# Nanobody mutations against a bacterial HNH domain-containing protein

The target is an HNH domain-containing protein from bacteria, and the binder is a 123-residue nanobody (VHH).

Target sequence: MFASPEREAGMIGEYECELCERIVGEVTKHHLIPRTRHSNKKNKKEFDRTEVRTRLALFCRPCHKQVHAVLTEKQLERDYNTLDFLKEHEEIAKFIAWIKTKPAGTQVTVRTNKKKGR

Starting nanobody: QVQLQESGGGLVQAGGSLRLSCTASGRVFRSYSMGWFRQAPGKDREFVAAIIAVGDITDNAGSVKGRFTISRDNAKNTVYLQMNSLKPEDTAVYYCAAMRSGGPRSPSEYKYWGQGTQVTVSS

A model of the two together, with the target as the first chain:
Amino acid sequence: MFASPEREAGMIGEYECELCERIVGEVTKHHLIPRTRHSNKKNKKEFDRTEVRTRLALFCRPCHKQVHAVLTEKQLERDYNTLDFLKEHEEIAKFIAWIKTKPAGTQVTVRTNKKKGR
Amino acid sequence: QVQLQESGGGLVQAGGSLRLSCTASGRVFRSYSMGWFRQAPGKDREFVAAIIAVGDITDNAGSVKGRFTISRDNAKNTVYLQMNSLKPEDTAVYYCAAMRSGGPRSPSEYKYWGQGTQVTVSS
């Protein structure tokens, strides 16, 4: 299932966006932990599955939309599965620098770059 | 900056209960995941329980599962640890901690720490 349900559910309240660091009135959940379906159980325990469910980042909607517009689910799972890696991505970093100058709640048109791929 | 202050520790008989509180200063408390850790003399700091930023996901160490319950009140900037069926081995200094994103069981993921509150369980 590759839909982004995080875009559908927002949490209302005073939050700091973990990508752009603005104080905003709404955030959505972004899952940072790679999805792993390996049958090898040597180092996989119930505790590890709990960590997959609990490693979340909270992004304002423009930041969350930008992350999914720039990166495919496969890239997020393989190459950009930490906040630090996301912030190092060239297009994400440019967006962060731009959005930091905008008020919370600023409407943002997000362009898809999926034609470029990875 | 987040400053954390624990309260509610004390001396209790085995089988008894205590409720620990941790009050946070600073803006955006609801953006933080909160954890409780404990440290007995001569031992490493041990994960007890965590509640994730949105307040609907919790994680408990196996040694306290079914006995301890973590909860939070975002309006009061407070996280709680209800401790039931206490055992002498629960004796420790209990620390409240806060993190943004990361794995809630690892102490290294938590940026802010309280000073600790002593819990002593007599046999």
């Amino acid at each position: 299932m590759f839909a982004s349900p995080e875009r559908e559910a927002g949490m209302i309240g005073e939050y700091e966006c973990e990508l752009c660091e603005r104080i905003v009135g709404e955030v959505t959940k972004h899952h940072l932990i790679p999805r792993t379906r390996h049958s090898n159980k040597k180092n996989k325990k119930e505790f590890d599955r709990t960590e997959v469910r609990t490693r979340l980042a909270l992004f304002c909607r423009p930041c969350h939309k930008q992350v999914h517009a720039v990166l495919t689910e496969k890239q997020l799972e393989r190459d950009y599965n930490t906040l630090d890696f996301l912030k190092e991505h060239e297009e994400i970093a440019k967006f962060i620098a731009w959005i930091k100058t905008k008020p919370a709640g600023t409407q943002v048109t997000v362009r898809t770059n999926k034609k470029k791929g990875r | 900056q987040v400053q954390l202050q624990e309260s509610g520790g004390g001396l209790v008989q085995a089988g008894g209960s205590l409720r620990l509180s941790c009050t946070a200063s600073g803006r955006v408390f609801r953006s933080y995941s909160m954890g409780w850790f404990r440290q007995a003399p001569g031992k490493d700091r041990e994960f007890v329980a965590a509640i994730i930023a949105v307040g609907d996901i919790t994680d408990n160490a196996g040694s306290v599962k079914g006995r301890f319950t973590i909860s939070r009140d975002n309006a009061k900037n407070t996280v709680y640890l209800q401790m039931n069926s206490l055992k002498p081995e629960d004796t420790a200094v209990y620390y409240c901690a806060a993190m943004r994103s990361g794995g809630p069981r690892s102490p290294s993921e938590y940026k802010y720490w309280g000073q600790g509150t002593q819990v002593t369980v007599s046999s």

The target's site includes an acidic stretch from Met11 to Glu18, the strand residues Ile23 and Lys29, and a segment that runs from a helix bearing Thr54 into a strand at Leu56 to Leu58. At the start, the nanobody's CDR1 lies along the acidic stretch, CDR2 meets Met11, Lys29 and Thr54, and CDR3 reaches from Glu16 to Arg55. Numbering is sequential along each chain and follows no antibody scheme.

All structures and binding changes here are computed predictions, not laboratory measurements. Each trial mutates the parent sequence, meaning the best design up to that point, and is compared with it.

## Trial 1: I52T

As a result of I52T, predicted affinity toward the target falls. Ile52 in CDR2 rests against target Thr54, whereas the threonine variant cannot be placed reliably on the target. A smaller, more polar side chain probably gives up useful nonpolar contact. The parent sequence stands.

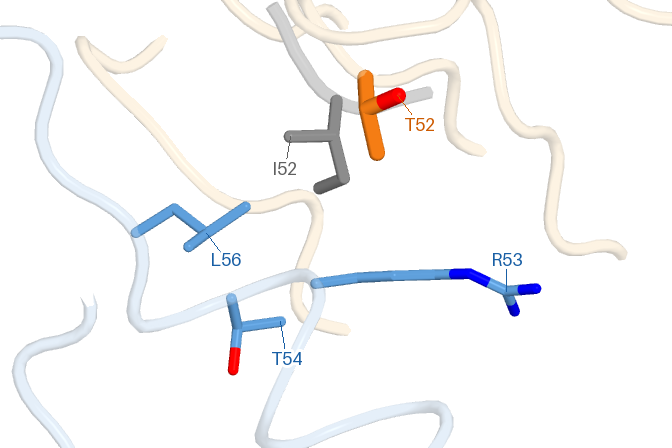
I52T near target Arg53, Thr54 and Leu56, with the old side chain in gray, the new one in orange and target residues in blue. Only one of the repeated predictions is pictured each time, with dashes for its possible hydrogen bonds; the text follows the consensus of the predictions, so the two can differ.

## Trial 2: S31G and G103D

With S31G and G103D, the binder is predicted to bind less tightly. Ser31 in CDR1 hydrogen-bonds to the backbone of target Glu16, and Gly103 in CDR3 only grazes target Arg55. The mutant has no dependable binding geometry. Glycine lacks serine's hydroxyl, which may matter, but the two mutations cannot be judged separately here. The pair is dropped.

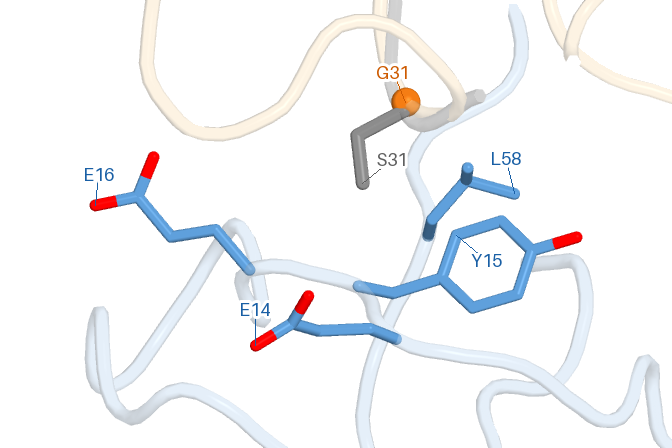
S31G beside target Glu14, Tyr15, Glu16 and Leu58.

## Trial 3: I52W and D56Q

Carrying I52W and D56Q, the binder forms a weaker predicted interaction than the parent sequence. Beforehand, Ile52 touches target Thr54 and Asp56 forms a salt bridge with target Lys29; afterward, the binder's placement is uncertain. Tryptophan may crowd its site, and glutamine has no charge to offer the lysine. Either could be responsible, and neither is kept.

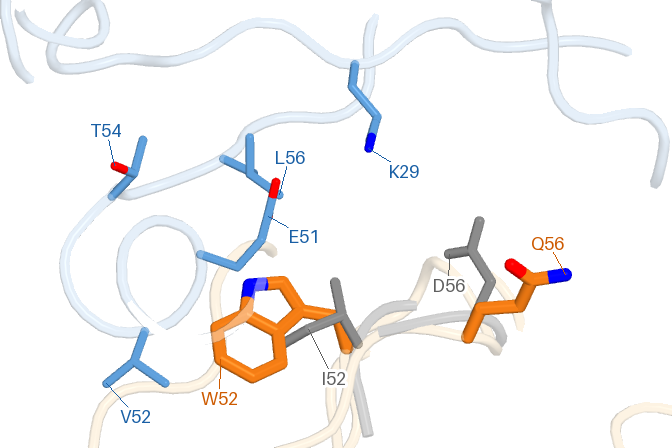
I52W and D56Q with target Lys29, Thr54 and Leu56.

## Trial 4: R30H and G103D

R30H and G103D together cost the binder predicted affinity. Arg30 in CDR1 hydrogen-bonds to the backbone of target Ile12 and lies along Gly13, Glu14 and Tyr15, while binder Gly103 makes little contact. No trustworthy complex emerges for the mutant. Histidine, shorter and mostly neutral, may suit this acidic stretch less well, though its effect is not isolated. The parent sequence stays.

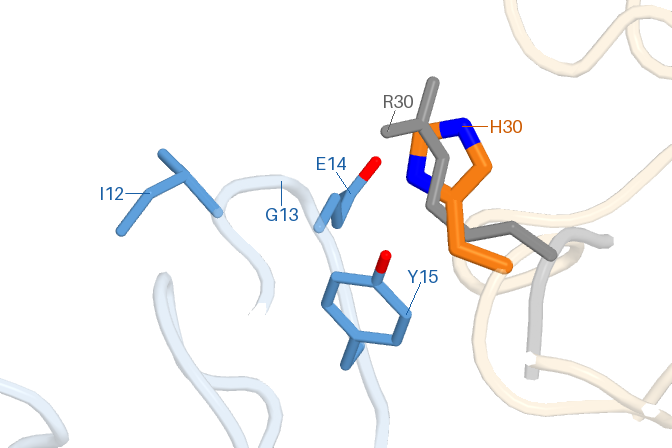
R30H beside target Ile12, Gly13, Glu14 and Tyr15.

## Trial 5: S101V

With S101V, the modelled binder appears to bind about as tightly as before. Ser101 in CDR3 makes a backbone hydrogen bond to target Glu18 and touches Ala57. Valine loses that bond but contacts target Leu56, Ala57 and Leu83, so nonpolar packing seems to offset the polar loss. The mutation is not carried forward.

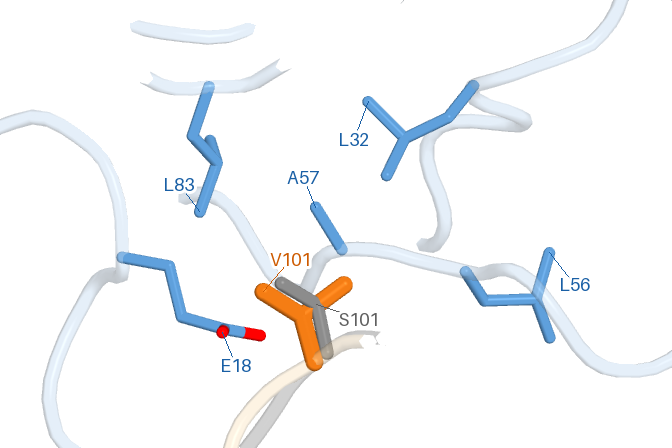
S101V among target Glu18, Leu56, Ala57 and Leu83.

## Trial 6: I57P

Carrying I57P, the binder has a weaker computed interaction than the parent sequence. Ile57 in CDR2 only brushes target Arg53, Thr54 and Leu56, yet the proline variant finds no well-defined position. Proline removes a backbone hydrogen-bond donor and restricts the chain, which may distort CDR2. Isoleucine is retained.

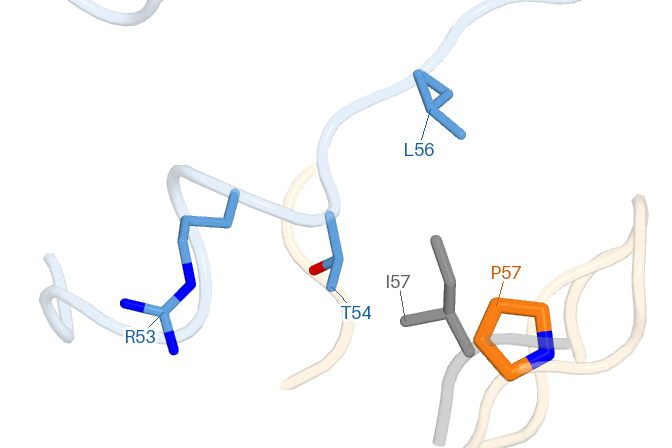
I57P near target Arg53, Thr54 and Leu56.

## Trial 7: V28W and R30S

As a result of V28W and R30S, affinity is predicted to drop. Val28 in CDR1 sits against target Glu14, Tyr15, Glu16 and Ile23, and binder Arg30 covers target Ile12 to Tyr15. The mutant's contacts are too uncertain to describe. Tryptophan may be too bulky, serine too short, or both, and the pair is discarded.

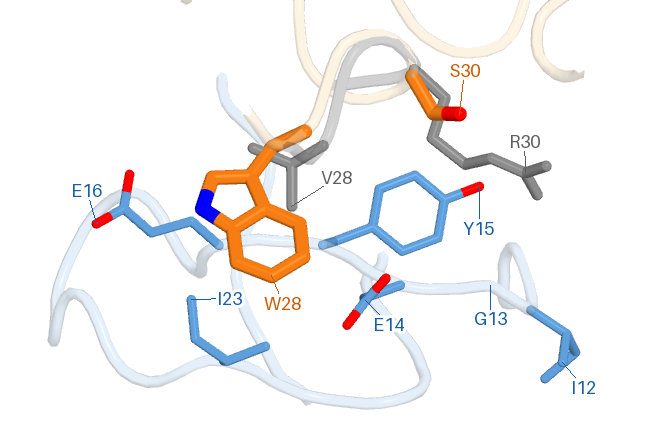
V28W and R30S along target Ile12 to Glu16 and Ile23.

## Trial 8: V54A and R105T

With V54A and R105T, the binder is expected to bind about as tightly as the parent sequence. Alanine at CDR2 position 54 keeps valine's contacts with target Met11 and Lys29. Arg105 in CDR3 has no consistent partner, and threonine only skims target Glu51. So little change in contact fits the even result, and neither mutation is adopted.

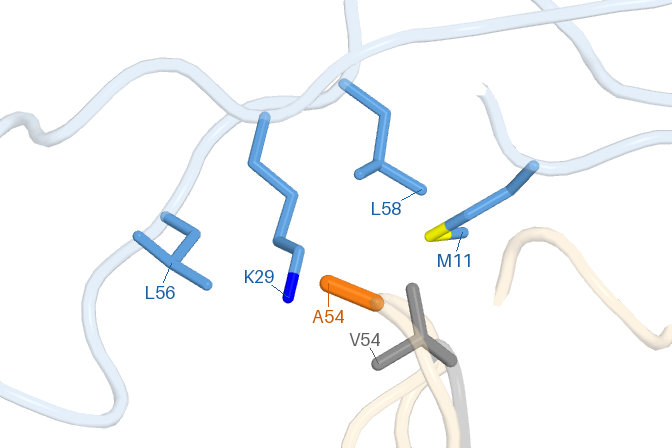
V54A with target Met11, Lys29, Leu56 and Leu58.

## Trial 9: I52Y

Carrying I52Y, the binder forms a weaker modelled interaction than the parent sequence, which is kept. The contact of Ile52 with target Thr54 gives way to a poorly defined complex. Together with the threonine and tryptophan variants, this suggests that the position prefers a medium-sized aliphatic side chain.

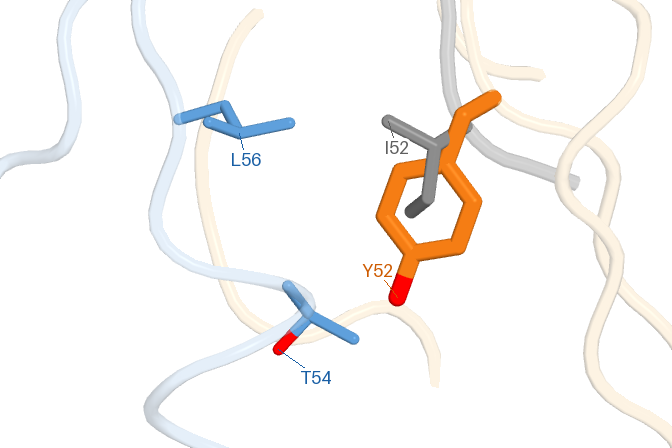
I52Y next to target Thr54 and Leu56.

## Trial 10: I52L and P104I

As a result of I52L and P104I, the binder gains predicted affinity. Both positions lie against target Thr54 before and after. Leucine keeps the size and nonpolar character of isoleucine in a different shape, while replacing proline frees the CDR3 backbone and adds hydrocarbon surface. The fit around target Thr54 may improve, but neither mutation can be credited alone. Both enter the parent sequence.

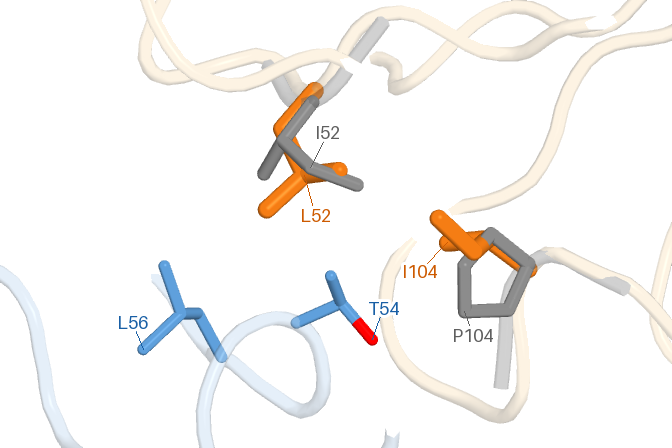
I52L and P104I with target Thr54 and Leu56.

## Trial 11: I57L

With I57L, the modelled binder appears to bind less tightly. Ile57 lightly touches target Arg53, Thr54 and Leu56, whereas leucine keeps only the slight contact with Leu56. Such marginal contacts explain little. Since proline also fares worse, isoleucine's beta-branched shape may support the local backbone, and it stays.

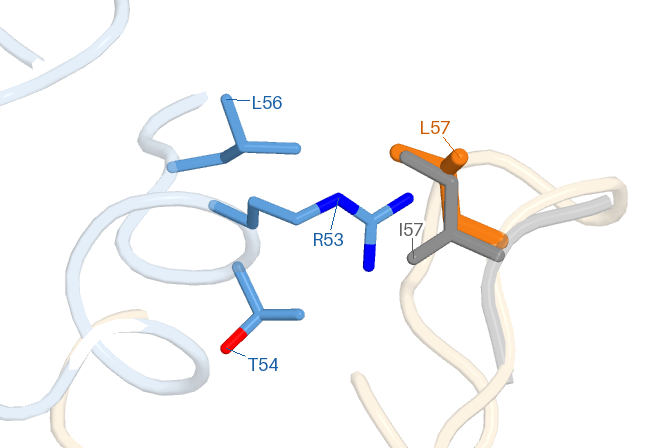
I57L near target Arg53, Thr54 and Leu56.

## Trial 12: R30L and S31V

Carrying R30L and S31V, the binder forms a far weaker predicted interaction than the parent sequence. Arg30 lies along target Gly13 to Tyr15, and Ser31 bonds to the backbone of target Glu16; the mutant cannot be positioned with confidence. Two nonpolar side chains are probably a poor match for carboxylates and exposed backbone. The pair is rejected.

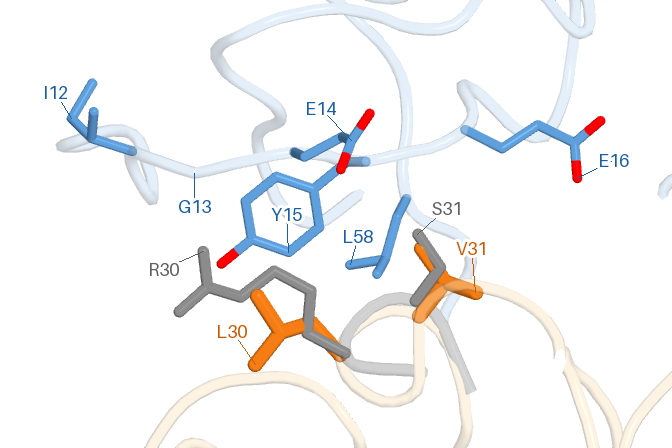
R30L and S31V beside target Ile12 to Glu16 and Leu58.

## Trial 13: V54T and G103D

V54T and G103D together bring a gain in computed affinity. Threonine at binder position 54 keeps the contacts with target Met11 and Lys29, and Asp103, like glycine, only grazes target Arg55. Elsewhere, binder Asp59 gains contact with target Thr50, while binder Glu109 loses its salt bridge to target Arg55.

A hydroxyl near lysine and a carboxylate near arginine are both plausible benefits, but the contacts do not settle the cause. Both mutations join the parent sequence. The result also hints that S31G and R30H drove the losses in trials 2 and 4, although the parent sequence differs there.

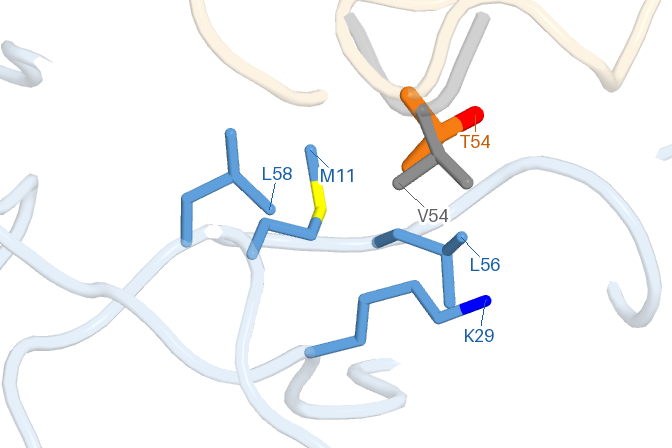
V54T with target Met11, Lys29, Leu56 and Leu58.

## Trial 14: R30S and A53Q

With R30S and A53Q, the binder is predicted to bind less tightly. Arg30 rests on target Glu14 and Tyr15; serine keeps the Tyr15 contact and hydrogen-bonds to the Glu14 backbone. Binder Ala53 scarcely reaches target Met11 and Leu58, whereas glutamine bonds to Glu18 and the Leu56 backbone and lies against Leu58. Binder Arg27 also gains a salt bridge with target Glu14.

These added contacts do not explain the loss. Removing arginine's charge or burying a polar glutamine may cost more than the new bonds return. Neither mutation is kept.

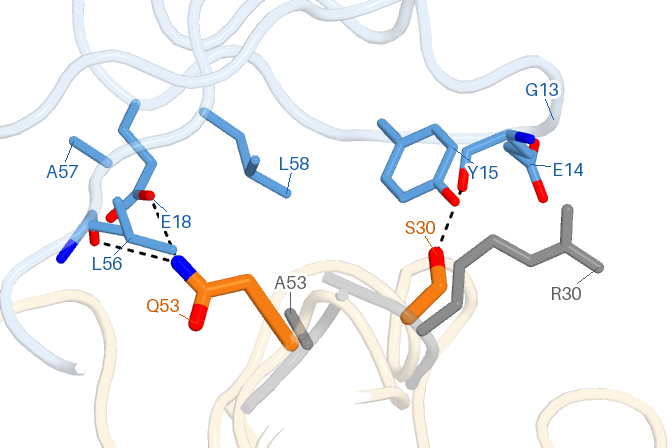
R30S and A53Q with target Glu14, Tyr15, Glu18, Leu56 and Leu58.

## Trial 15: D59N and R105G

Carrying D59N and R105G, the binder has a weaker computed interaction than the parent sequence. Asp59 sits against target Thr50, which Arg105 also brushes, and neither replacement holds a lasting contact. Binder Arg100 additionally loses a salt bridge to target Glu18. A looser hold on the target helix may contribute, and the pair is dropped.

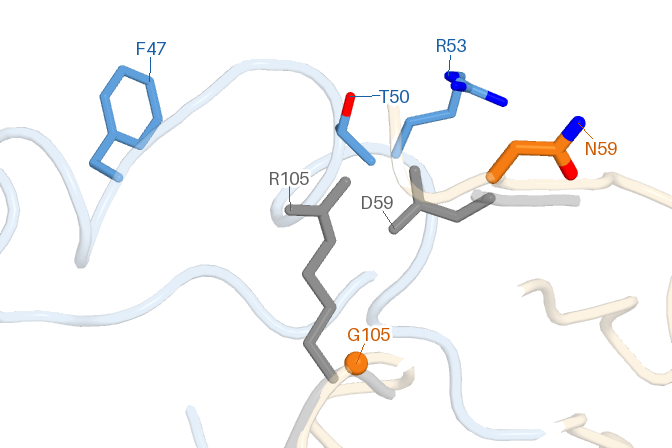
D59N and R105G near target Phe47, Thr50 and Arg53.

## Trial 16: G102Y

As a result of G102Y, predicted affinity falls sharply. Gly102 in CDR3 just skirts target Thr54 and Arg55, while tyrosine presses against Leu32 and Arg55. Binder Arg30 gains contact with target Gly13, but binder Ser101 loses both its backbone bond to target Glu18 and its contact with Ala57. The ring probably displaces the neighboring part of CDR3, and glycine stays.

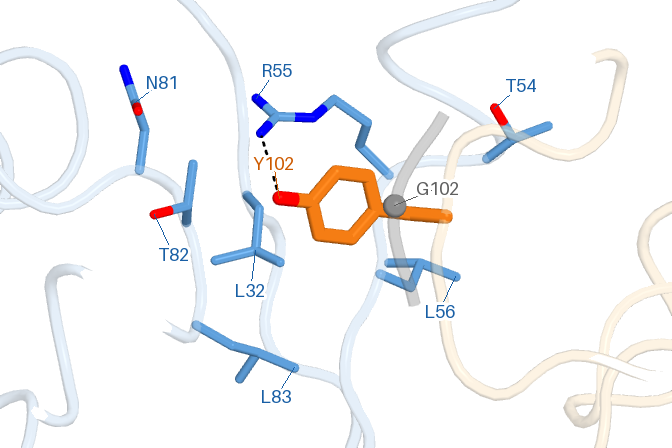
G102Y among target Leu32, Thr54, Arg55 and Leu83.

## Trial 17: V28L

With V28L, the modelled binder appears to bind more tightly. In this parent sequence Val28 contacts only target Tyr15, whereas leucine reaches Glu14 as well. Neighboring binder Arg27 also gains a salt bridge with target Glu14. The modest extra length seems to seat CDR1 better, and the mutation is carried forward.

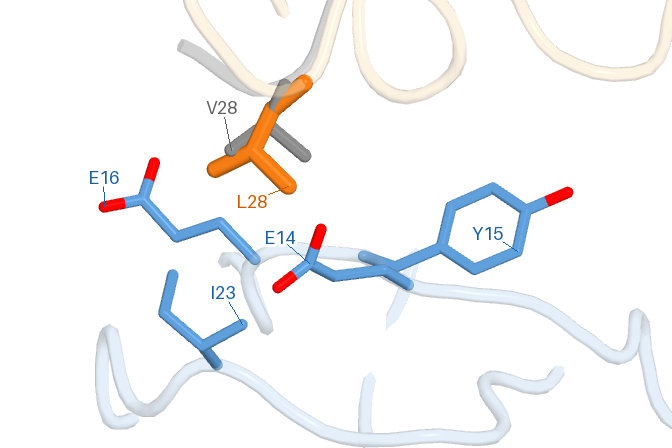
V28L beside target Glu14, Tyr15, Glu16 and Ile23.

## Trial 18: L28I and T54V

Carrying L28I and T54V, the binder forms a weaker predicted interaction than the parent sequence. Isoleucine keeps target Glu14 and Tyr15 and adds Ile23, while valine keeps target Met11 and Lys29. Elsewhere, binder Arg105 loses its hydrogen bond and packing with target Thr50. The local contacts do not explain the result, so a shift across the interface is possible. Neither mutation is adopted.

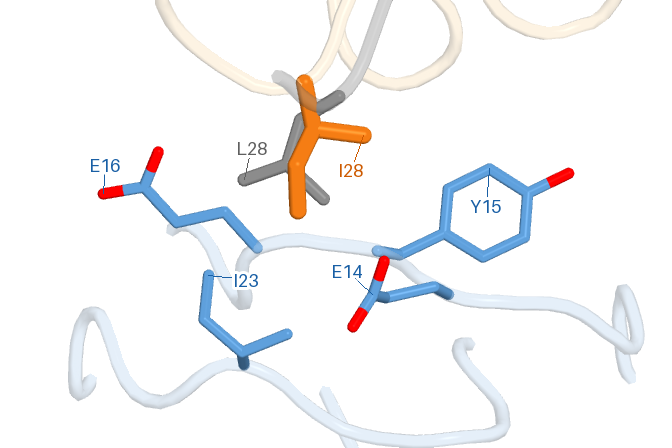
L28I beside target Glu14, Tyr15, Glu16 and Ile23.

## The resulting design: V28L, I52L, V54T, G103D and P104I

The best design overall comes from trial 17. Its predicted binding is far better than that of the starting nanobody, although its modelled interface is only moderately confident.

Final sequence: QVQLQESGGGLVQAGGSLRLSCTASGRLFRSYSMGWFRQAPGKDREFVAAILATGDITDNAGSVKGRFTISRDNAKNTVYLQMNSLKPEDTAVYYCAAMRSGDIRSPSEYKYWGQGTQVTVSS

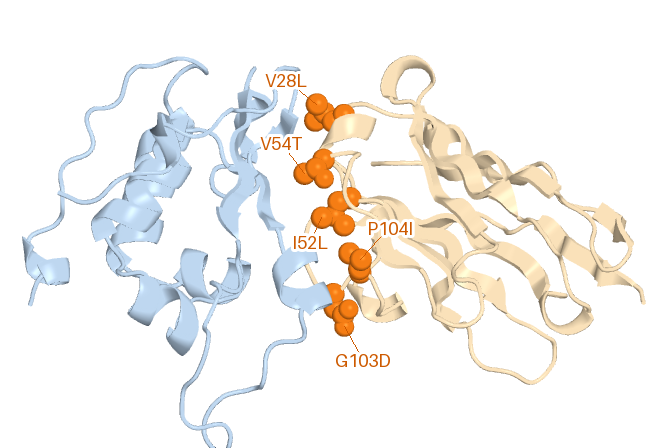
The whole final complex, with the target in pale blue, the binder in pale orange and the side chains that differ from the start as orange spheres.

## What this target wants from a binder

Along the target's acidic stretch, the predictions favor positive charge and hydrogen bonding. Binder Arg27 pairs with target Glu14, and binder Arg100 with target Glu16. Binder Ser31 and Arg100 bond to the Glu16 backbone, and binder Ser101 bonds to target Glu18, though valine at 101 does about as well in the starting design. Leucine is favored at binder position 28 and arginine at 30, both against target Tyr15. Every replacement of Arg30 fares worse, but always alongside another mutation.

Around target Thr54, the predictions favor medium-sized aliphatic side chains, with binder Leu52 and Ile104 as a pair and Ile57 nearby. Polar contacts flank them: the backbone of binder Thr58 bonds to target Arg53, binder Asp59 and Arg105 meet target Thr50, and Arg105 also pairs with target Asp48. A small side chain suits binder position 54, facing target Met11 and Lys29, with threonine favored in combination with Asp103.

The predictions argue against threonine or aromatic rings at binder position 52, proline or leucine at 57, and especially tyrosine at 102 or a nonpolar pair at 30 and 31. Added contacts alone are a poor guide here, since several variants gain them and still lose predicted affinity.